# Reworking an Antibody Fv Against Ribosomal Silencing Factor RsfS

The target is the bacterial ribosomal silencing factor RsfS.

Target sequence: MSPKRSPKWSAQEKALLMARAALQKKPRDPVLLEVGESCSFADFFLILSGTSTRQTQALAGHLEETLRKQGIRPRGIEGMETGHWILMDYDEVIVHIFYESVREFYDLEGLWIEARHLPLFSDDSLPEVS

Starting antibody, heavy chain then light chain, each numbered sequentially: VH: EVKLVESGGGLVQPGGSLKLSCAASGITGLIFLLSWVRQTPEKRLEWVAYIFELINYIYYPDTVKGRFTISRDNAKNSLYLQMSSLRSEDTAMYYCARIVLNGDPDEDTDVWGAGTTVTVSS VL: DIQMTQSPSSLSASLGGKVTITCKASQDIYEFLAWYQHKPGKGPRLLIQYSSELQPDIPSRFTGSGSGRDYSFSISNLEPEDIAIYYCLQKGPIGTFGGGTQLEIK

The predicted pose of the binder on its target:
């Protein structure tokens, strides 16, 4: 992306805003990982689960629509049609939406033990979604 | 479209070294393994190594760990396999493969090269 | 590691017939299983992913099924071009290939 404009949000502010938008649909086991020191693709992973492939698709659609109203658009989306593992690339933030058994099977968090968790349920840490 | 072309195979003595190359074009997406897989003379397929770049993870089975090194040069769109301390049991057809872990139909599919032969013999 | 046991190791069948190949996993693999066809001089070709999802341009006479630990792959109306080695692959973070099945047409 072009570096010529000051971002409206810091990478962390963007990640927390996106997490709050996602939480509106009550995903399973939401996790926000700070990965910037060990990942060249992004600064944060937002990891969510759904109880069915239909729910994972609905979570992705909700997040995309909500963020679009804020002027935040993804660079790409992978896996939407099957819904087993949906990746939404938002530059500084990559969203992973798993059907819950797929998340347990792949265990991305277990493979990447160096990533630092950010608390998603701290009282005043989430920006308000408008 | 994704296209993978291997090169660098040949005949090598035990204890020798060889470097395989894979020209990889058209690769998009993030949820895939870029890998080397070999077919032994007994027609078994075995992982040799792979990179899962999304989470900065590299895998080697115990049979090659410490002897083989996988690497990728994104500027050259190339995947490499540096092999050393070669043994007769490393004789195989070596394939470069992009294996999609979570693919939609029609857009994301597994792609394999045609292979390059490595023969380790006295 | 997850062990994949593919059976049988070889098959011989008549044109127009049907064959079935099985793969059994040492643990649940949540239907993350692919089937490949491999012919000499070419790389393996993906036929089926996610246990039963047929790839584009693959004829419907190829079918896959299964769940949990037990998976099956069938070819009906066998044709001469089906002579190949067939492999399963469980696509977990450390994937495991089945041992392969050589199909011959008599």
């Amino acid at each position: 992306m072009s570096p010529k404009r000051s971002p409206k949000w810091s990478a962390q502010e963007k990640a927390l805003l996106m997490a709050r938008a996602a939480l509106q649909k009550k995903p399973r086991d939401p996790v926000l990982l700070e990965v910037g020191e060990s990942c060249s693709f992004a600064d944060f992973f937002l990891i969510l689960s759904g109880t069915s492939t239909r729910q994972t698709q609905a979570l992705a659609g909700h997040l995309e629509e909500t963020l679009r109203k804020q002027g935040i658009r993804p660079r790409g989306i992978e896996g939407m049609e099957t819904g087993h593992w949906i990746l939404m690339d938002y530059d500084e933030v990559i969203v992973h939406i798993f059907y819950e058994s797929v998340r347990e099977f792949y265990d991305l968090e277990g493979l990447w033990i160096e990533a630092r968790h950010l608390p998603l349920f701290s009282d005043d840490s989430l920006p308000e979604v408008s | 479209e994704v296209k993978l072309v291997e090169s660098g195979g040949g005949l090598v003595q035990p204890g020798g070294s060889l470097k395989l190359s894979c020209a990889a074009s058209g690769i998009t997406g993030l949820i895939f393994l870029l890998s080397w897989v070999r077919q032994t003379p007994e027609k078994r397929l075995e992982w040799v190594a792979y990179i899962f770049e999304l989470i900065n993870y590299i895998y080697y089975p115990d049979t090659v760990k410490g002897r083989f090194t996988i690497s990728r040069d994104n500027a050259k769109n190339s995947l490499y396999l540096q092999m050393s301390s070669l043994r007769s049991e490393d004789t195989a057809m070596y394939y470069c493969a992009r294996i999609v872990l979570n693919g939609d139909p029609d857009e994301d599919t597994d792609v394999w090269g045609a292979g390059t032969t490595v023969t380790v013999s006295s | 590691d997850i062990q994949m046991t593919q059976s049988p190791s070889s098959l011989s069948a008549s044109l127009g017939g049907k064959v079935t190949i099985t793969c059994k996993a040492s643990q649940d693999i949540y239907e993350f299983l692919a089937w490949y066809q491999h012919k000499p001089g070419k790389g393996p070709r993906l036929l089926i992913q996610y246990s039963s999802e047929l790839q584009p341009d693959i004829p419907s006479r190829f079918t896959g099924s299964g769940s949990g630990r037990d998976y099956s792959f069938s070819i009906s109306n066998l044709e001469p071009e089906d002579i190949a080695i067939y492999y399963c692959l469980q696509k977990g973070p450390i994937g495991t290939f089945g041992g392969g099945t050589q199909l011959e047409i008599k």

Structures and outcomes alike are computed, not measured: each binding effect is predicted by scoring a modelled interface.

## Trial 1: heavy-chain N102R with light-chain Y30R

Q: The template, meaning the best design so far, is here the starting antibody. Heavy-chain N102, in CDR-H3, lies against the target's W85 and its side chain hydrogen-bonds to the W85 backbone. Light-chain Y30, in CDR-L1, covers S101 and F105. What happens when both become arginine?

A: The pair is predicted to be severely damaging, so the template stays as it was. R102 still touches W85 and now hydrogen-bonds to H84, but the bond to the W85 backbone is gone. R30 forms a salt bridge with E104 yet no longer covers F105. One likely reason is that the new polar contacts don't repay the lost ones, though the trial can't divide the blame between the two substitutions.

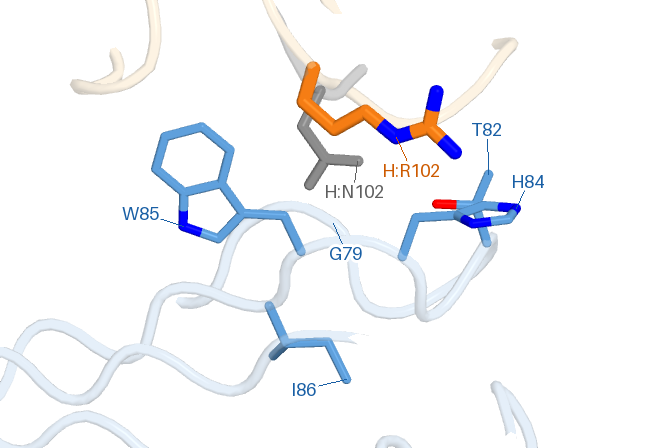
Close-up of heavy-chain N102R with target residues G79, T82, H84, W85 and I86; the old side chain is gray, the new one orange and the target blue. In every panel, a dashed line is a polar contact in that particular model; some don't hold up in repeat predictions, and the text doesn't count them.

## Trial 2: heavy-chain L101M with light-chain G92L

Q: Heavy-chain L101, in CDR-H3, sits against W85 and Y106. Light-chain G92, in CDR-L3, only grazes F105 and Y106. Can a more flexible methionine and a much bulkier leucine do better together?

A: This double substitution is predicted to impair binding badly, and the template is kept. L92 does reach W85, V102 and Y106, but M101 keeps only a slight touch on Y106, and light-chain I29 and F32 both come away from F105. The added bulk probably disturbs neighbours that were already well placed.

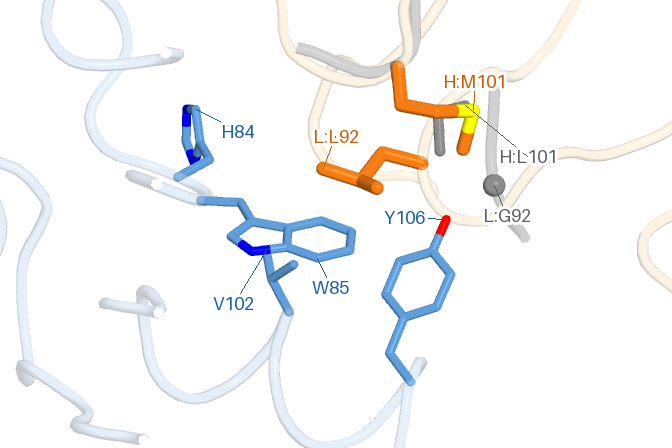
Close-up of heavy-chain L101M and light-chain G92L, the old binder laid onto the new pose, with target residues H84, W85, V102 and Y106.

## Trial 3: light-chain G92L

Q: What does leucine do at light-chain position 92 by itself, with heavy-chain L101 left in place? The glycine it replaces has no side chain and makes only marginal contact with F105 and Y106.

A: On its own, G92L is expected to be a weaker binder than the template, which remains unchanged. L92 again packs against W85, V102 and Y106. In exchange, heavy-chain L101 loses Y106, L54 loses F45 and I55 loses W112. The leucine seems to gain its own contacts at the expense of others. The drop is smaller than for the pair in trial 2, which suggests that L101M adds harm of its own.

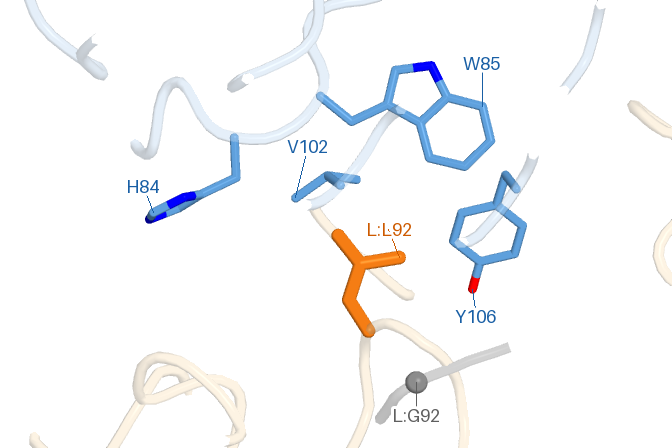
Close-up of light-chain G92L, the old binder laid onto the new pose, with target residues H84, W85, V102 and Y106.

## Trial 4: light-chain K91T

Q: Light-chain K91, in CDR-L3, hydrogen-bonds to Y106 through its backbone. Does it matter if the long, charged side chain is cut down to threonine?

A: The substitution is predicted to weaken binding, so lysine stays in the template. T91 keeps the same backbone hydrogen bond, while nearby heavy-chain L101 loses its contact with Y106 and L54 picks up W85. These modest shifts don't clearly explain the result.

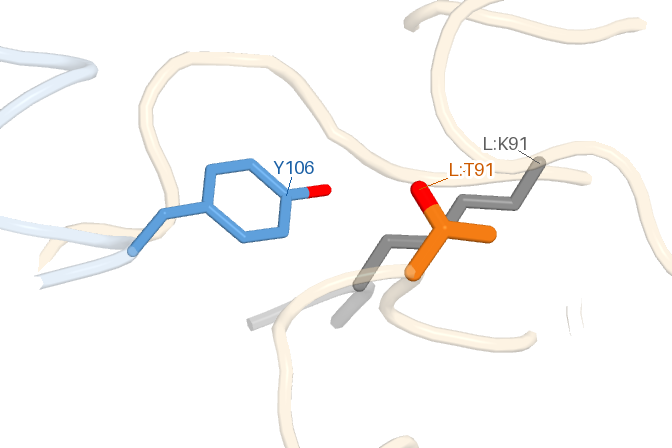
Close-up of light-chain K91T with target residue Y106.

## Trial 5: light-chain I29V

Q: Light-chain I29, in CDR-L1, rests against F105. Is valine, one carbon shorter, enough?

A: I29V is predicted to be tolerated, with binding about the same, and the template keeps isoleucine. V29 only brushes F105. The side chain remains nonpolar, and the contact it loses is probably a minor one.

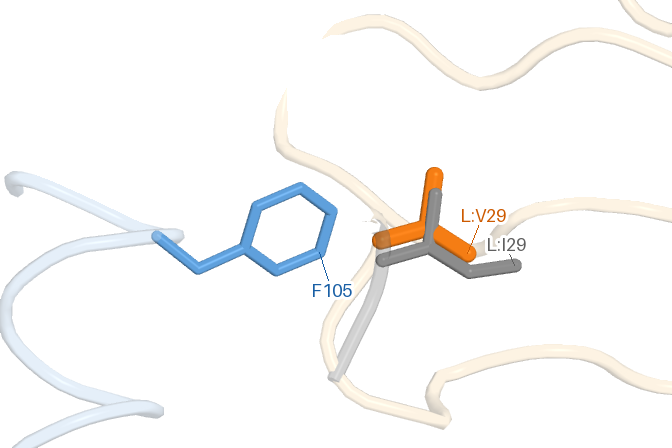
Close-up of light-chain I29V with target residue F105.

## Trial 6: light-chain Y50I

Q: Light-chain Y50, in CDR-L2, lies against H84. Does this spot need an aromatic ring?

A: Apparently not: binding is predicted to be essentially unchanged, and the template is retained. I50 still covers H84, so a nonpolar side chain of reasonable size seems to serve as well as tyrosine.

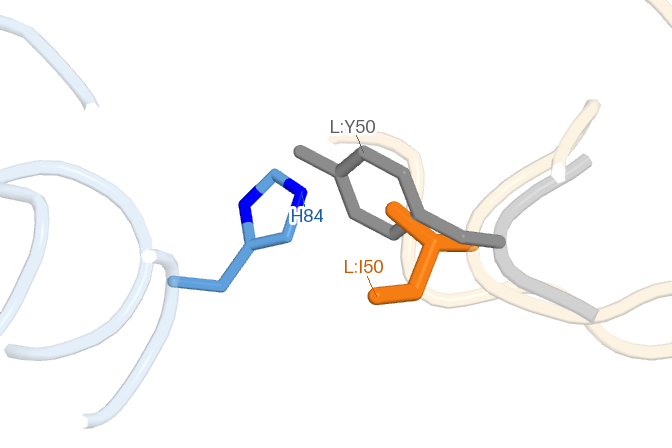
Close-up of light-chain Y50I with target residue H84.

## Trial 7: light-chain F32V

Q: Light-chain F32, in CDR-L1, touches H84, V102, F105 and Y106. What if that large ring is replaced by a small, branched valine?

A: F32V is predicted to strengthen binding, and it becomes the new template. V32 gives up H84 and V102 but stays against F105 and Y106. A compact nonpolar group may simply fit better here, although the contacts, fewer than before, don't account for the gain.

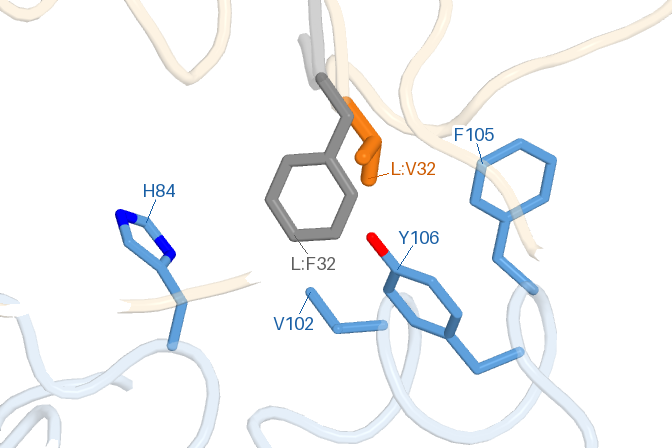
Close-up of light-chain F32V with target residues H84, V102, F105 and Y106.

## Trial 8: heavy-chain N102S

Q: In the template carrying V32, heavy-chain N102 packs on W85, hydrogen-bonds to T82, and uses its side chain to hydrogen-bond to the W85 backbone. Can the smaller serine stand in?

A: Serine is predicted to be tolerated, with no real change in binding, so asparagine stays. S102 drops T82 and the packing on W85 but preserves the hydrogen bond to the W85 backbone. That retained bond may be why the smaller residue is acceptable.

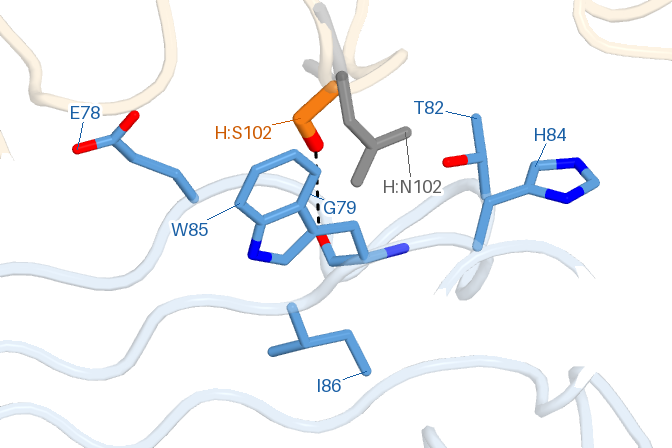
Close-up of heavy-chain N102S with target residues E78, G79, T82, H84, W85 and I86.

## Trial 9: heavy-chain L54I

Q: Heavy-chain L54, in CDR-H2, covers F45 and L87. Does isoleucine, equal in size but branched differently, make a difference?

A: The predicted effect is close to nil, and the template is not replaced. I54 holds F45 but lets go of L87, and a few neighbouring contacts fade, including I31 with E78. Preserving a nonpolar side chain of the same size probably limits the cost.

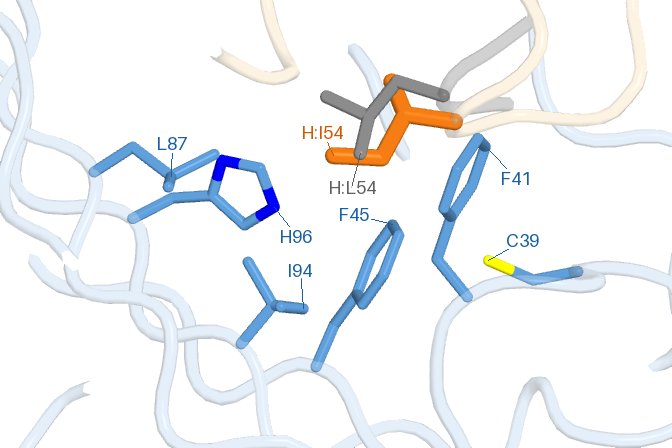
Close-up of heavy-chain L54I with target residues C39, F41, F45, L87, I94 and H96.

## Trial 10: heavy-chain G29W with heavy-chain N102Y

Q: Heavy-chain G29, in CDR-H1, barely meets E78, while N102 has the W85 and T82 contacts described in trial 8. Could two large aromatic residues grip this surface more firmly?

A: Together they are predicted to be highly damaging, and the template stands. W29 finds no lasting contact with the target. Y102 spreads over E78, W85 and L87 but loses both of asparagine's hydrogen bonds, and the backbone hydrogen bonds from L30 and I31 to E78 disappear too. The bulk likely displaces CDR-H1, but the trial can't say which aromatic is responsible.

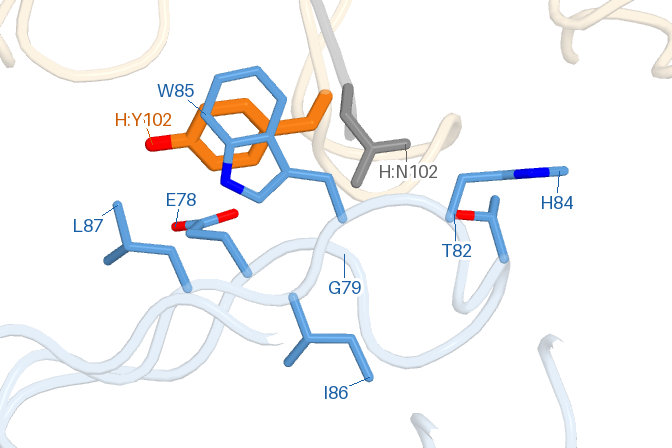
Close-up of heavy-chain N102Y with target residues E78, G79, T82, H84, W85, I86 and L87.

## Trial 11: heavy-chain L54Q

Q: Back at heavy-chain L54, which sits on F45 and L87, what happens if the side chain becomes polar?

A: Glutamine is expected to make a weaker binder, so leucine is kept. Q54 leaves F45 and L87 for F41, and I31 loses its backbone hydrogen bond to E78. A polar amide is a poor match for a greasy patch, which fits with isoleucine being tolerated at the same position.

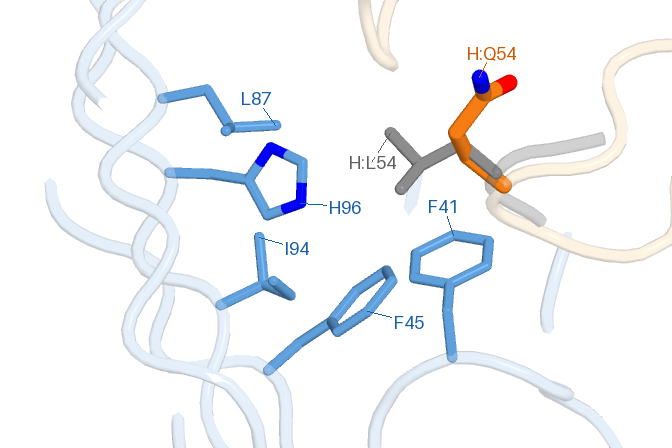
Close-up of heavy-chain L54Q with target residues F41, F45, L87, I94 and H96.

## Trial 12: heavy-chain I31T with heavy-chain Y57E

Q: Heavy-chain I31, in CDR-H1, packs on E78, W85 and L87 and hydrogen-bonds to E78 through its backbone. Y57, in CDR-H2, lies on L111. What do a small polar residue and an acidic one do in their places?

A: The pair is predicted to improve binding, and both substitutions enter the template. T31 keeps the backbone hydrogen bond, W85 and L87, and adds a second hydrogen bond to E78. E57 makes no steady contact with the target. Threonine's hydroxyl suits a charged neighbour such as E78, but the two changes were never separated, so neither can claim the gain.

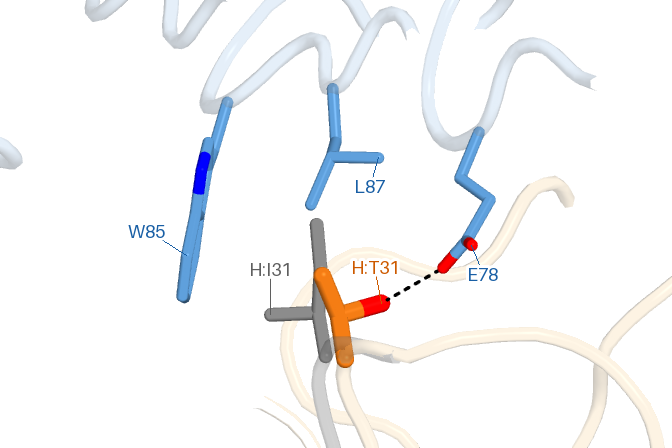
Close-up of heavy-chain I31T with target residues E78, W85 and L87.

## Trial 13: light-chain E53D with light-chain P93G

Q: Light-chain E53, in CDR-L2, hydrogen-bonds to H84, and P93, in CDR-L3, packs on F105 and Y106. Can both be trimmed?

A: The double substitution is predicted to weaken binding sharply, and the template is unchanged. D53 has lost its hold on H84, perhaps because its side chain is shorter, and G93 barely meets Y106. Both losses point the same way, but their shares are unknown.

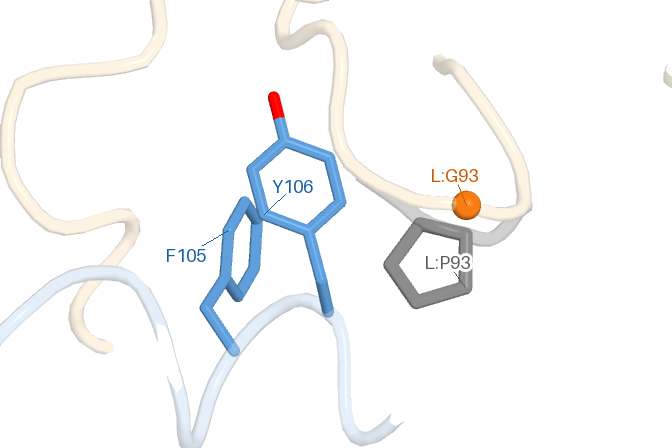
Close-up of light-chain P93G with target residues F105 and Y106.

## Trial 14: heavy-chain L101V with light-chain I29H

Q: Heavy-chain L101 packs on W85 and Y106, and light-chain I29 on F105. How do a shorter valine and a polar histidine fare there?

A: This combination is predicted to be strongly damaging, so the template is kept. V101 only skims W85 and Y106, H29 makes no steady contact, and light-chain I2 also leaves F105. Lost nonpolar cover is the likely cause, though the trial doesn't separate the two positions.

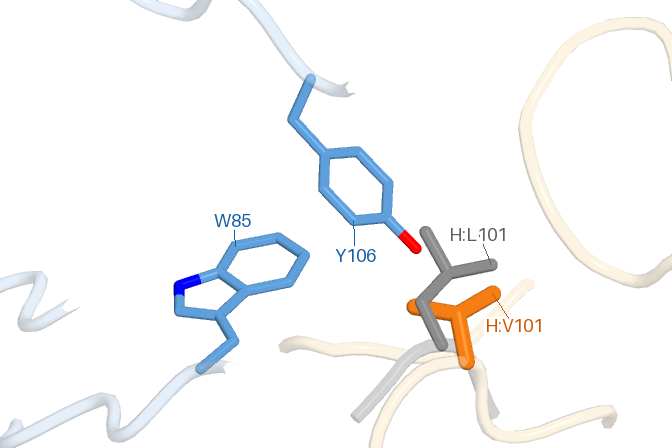
Close-up of heavy-chain L101V with target residues W85 and Y106.

## The final design

The best design is the template left after trial 12. It carries light-chain F32V and heavy-chain I31T and Y57E, and it is predicted to bind better than the starting antibody.

Final antibody, heavy chain then light chain: VH: EVKLVESGGGLVQPGGSLKLSCAASGITGLTFLLSWVRQTPEKRLEWVAYIFELINEIYYPDTVKGRFTISRDNAKNSLYLQMSSLRSEDTAMYYCARIVLNGDPDEDTDVWGAGTTVTVSS VL: DIQMTQSPSSLSASLGGKVTITCKASQDIYEVLAWYQHKPGKGPRLLIQYSSELQPDIPSRFTGSGSGRDYSFSISNLEPEDIAIYYCLQKGPIGTFGGGTQLEIK

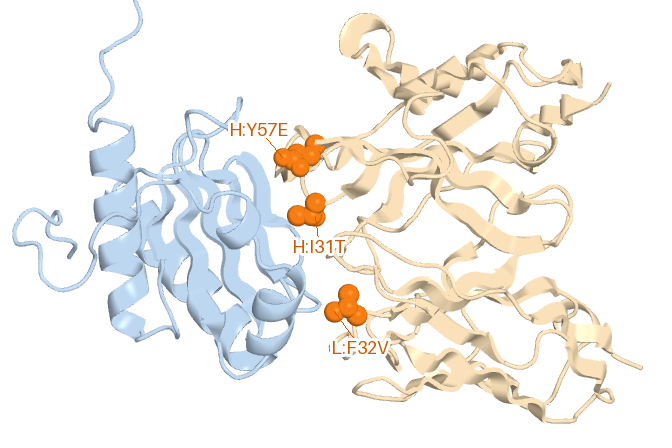
The whole final complex, target pale blue and binder pale orange, with the side chains that differ from the start, light-chain V32 and heavy-chain T31 and E57, as orange spheres.

## What this target wants from a binder

The predictions favor nonpolar side chains over the target's W85, L87, F105 and Y106. Heavy-chain L54 can be leucine or isoleucine, but not glutamine without a predicted cost. Heavy-chain L101 looks best left as leucine: methionine and valine both lost contact there, though each was tried only alongside another substitution.

Polar groups pay off at particular points. Heavy-chain position 102 favors a small residue that can hydrogen-bond to the W85 backbone, as asparagine and serine do; arginine and tyrosine lost that bond, again in paired trials. Threonine at heavy-chain 31 can hydrogen-bond to E78, but its benefit is tied up with Y57E. Heavy-chain D104 hydrogen-bonds through its side chain to the backbone of M80, E81 and T82, a role no trial tested.

On the light chain, the predictions favor compact valine at position 32, accept isoleucine or tyrosine at 50, and accept isoleucine or valine at 29. Position 92 is best kept as glycine, and K91 is worth keeping even though its contacts don't show why. E53 and P93 are sensibly retained, since changing both was costly.

What to avoid, then, is bulk that pushes neighbours aside, polar groups set on nonpolar patches, and trimming that uncovers F105, Y106 or W85.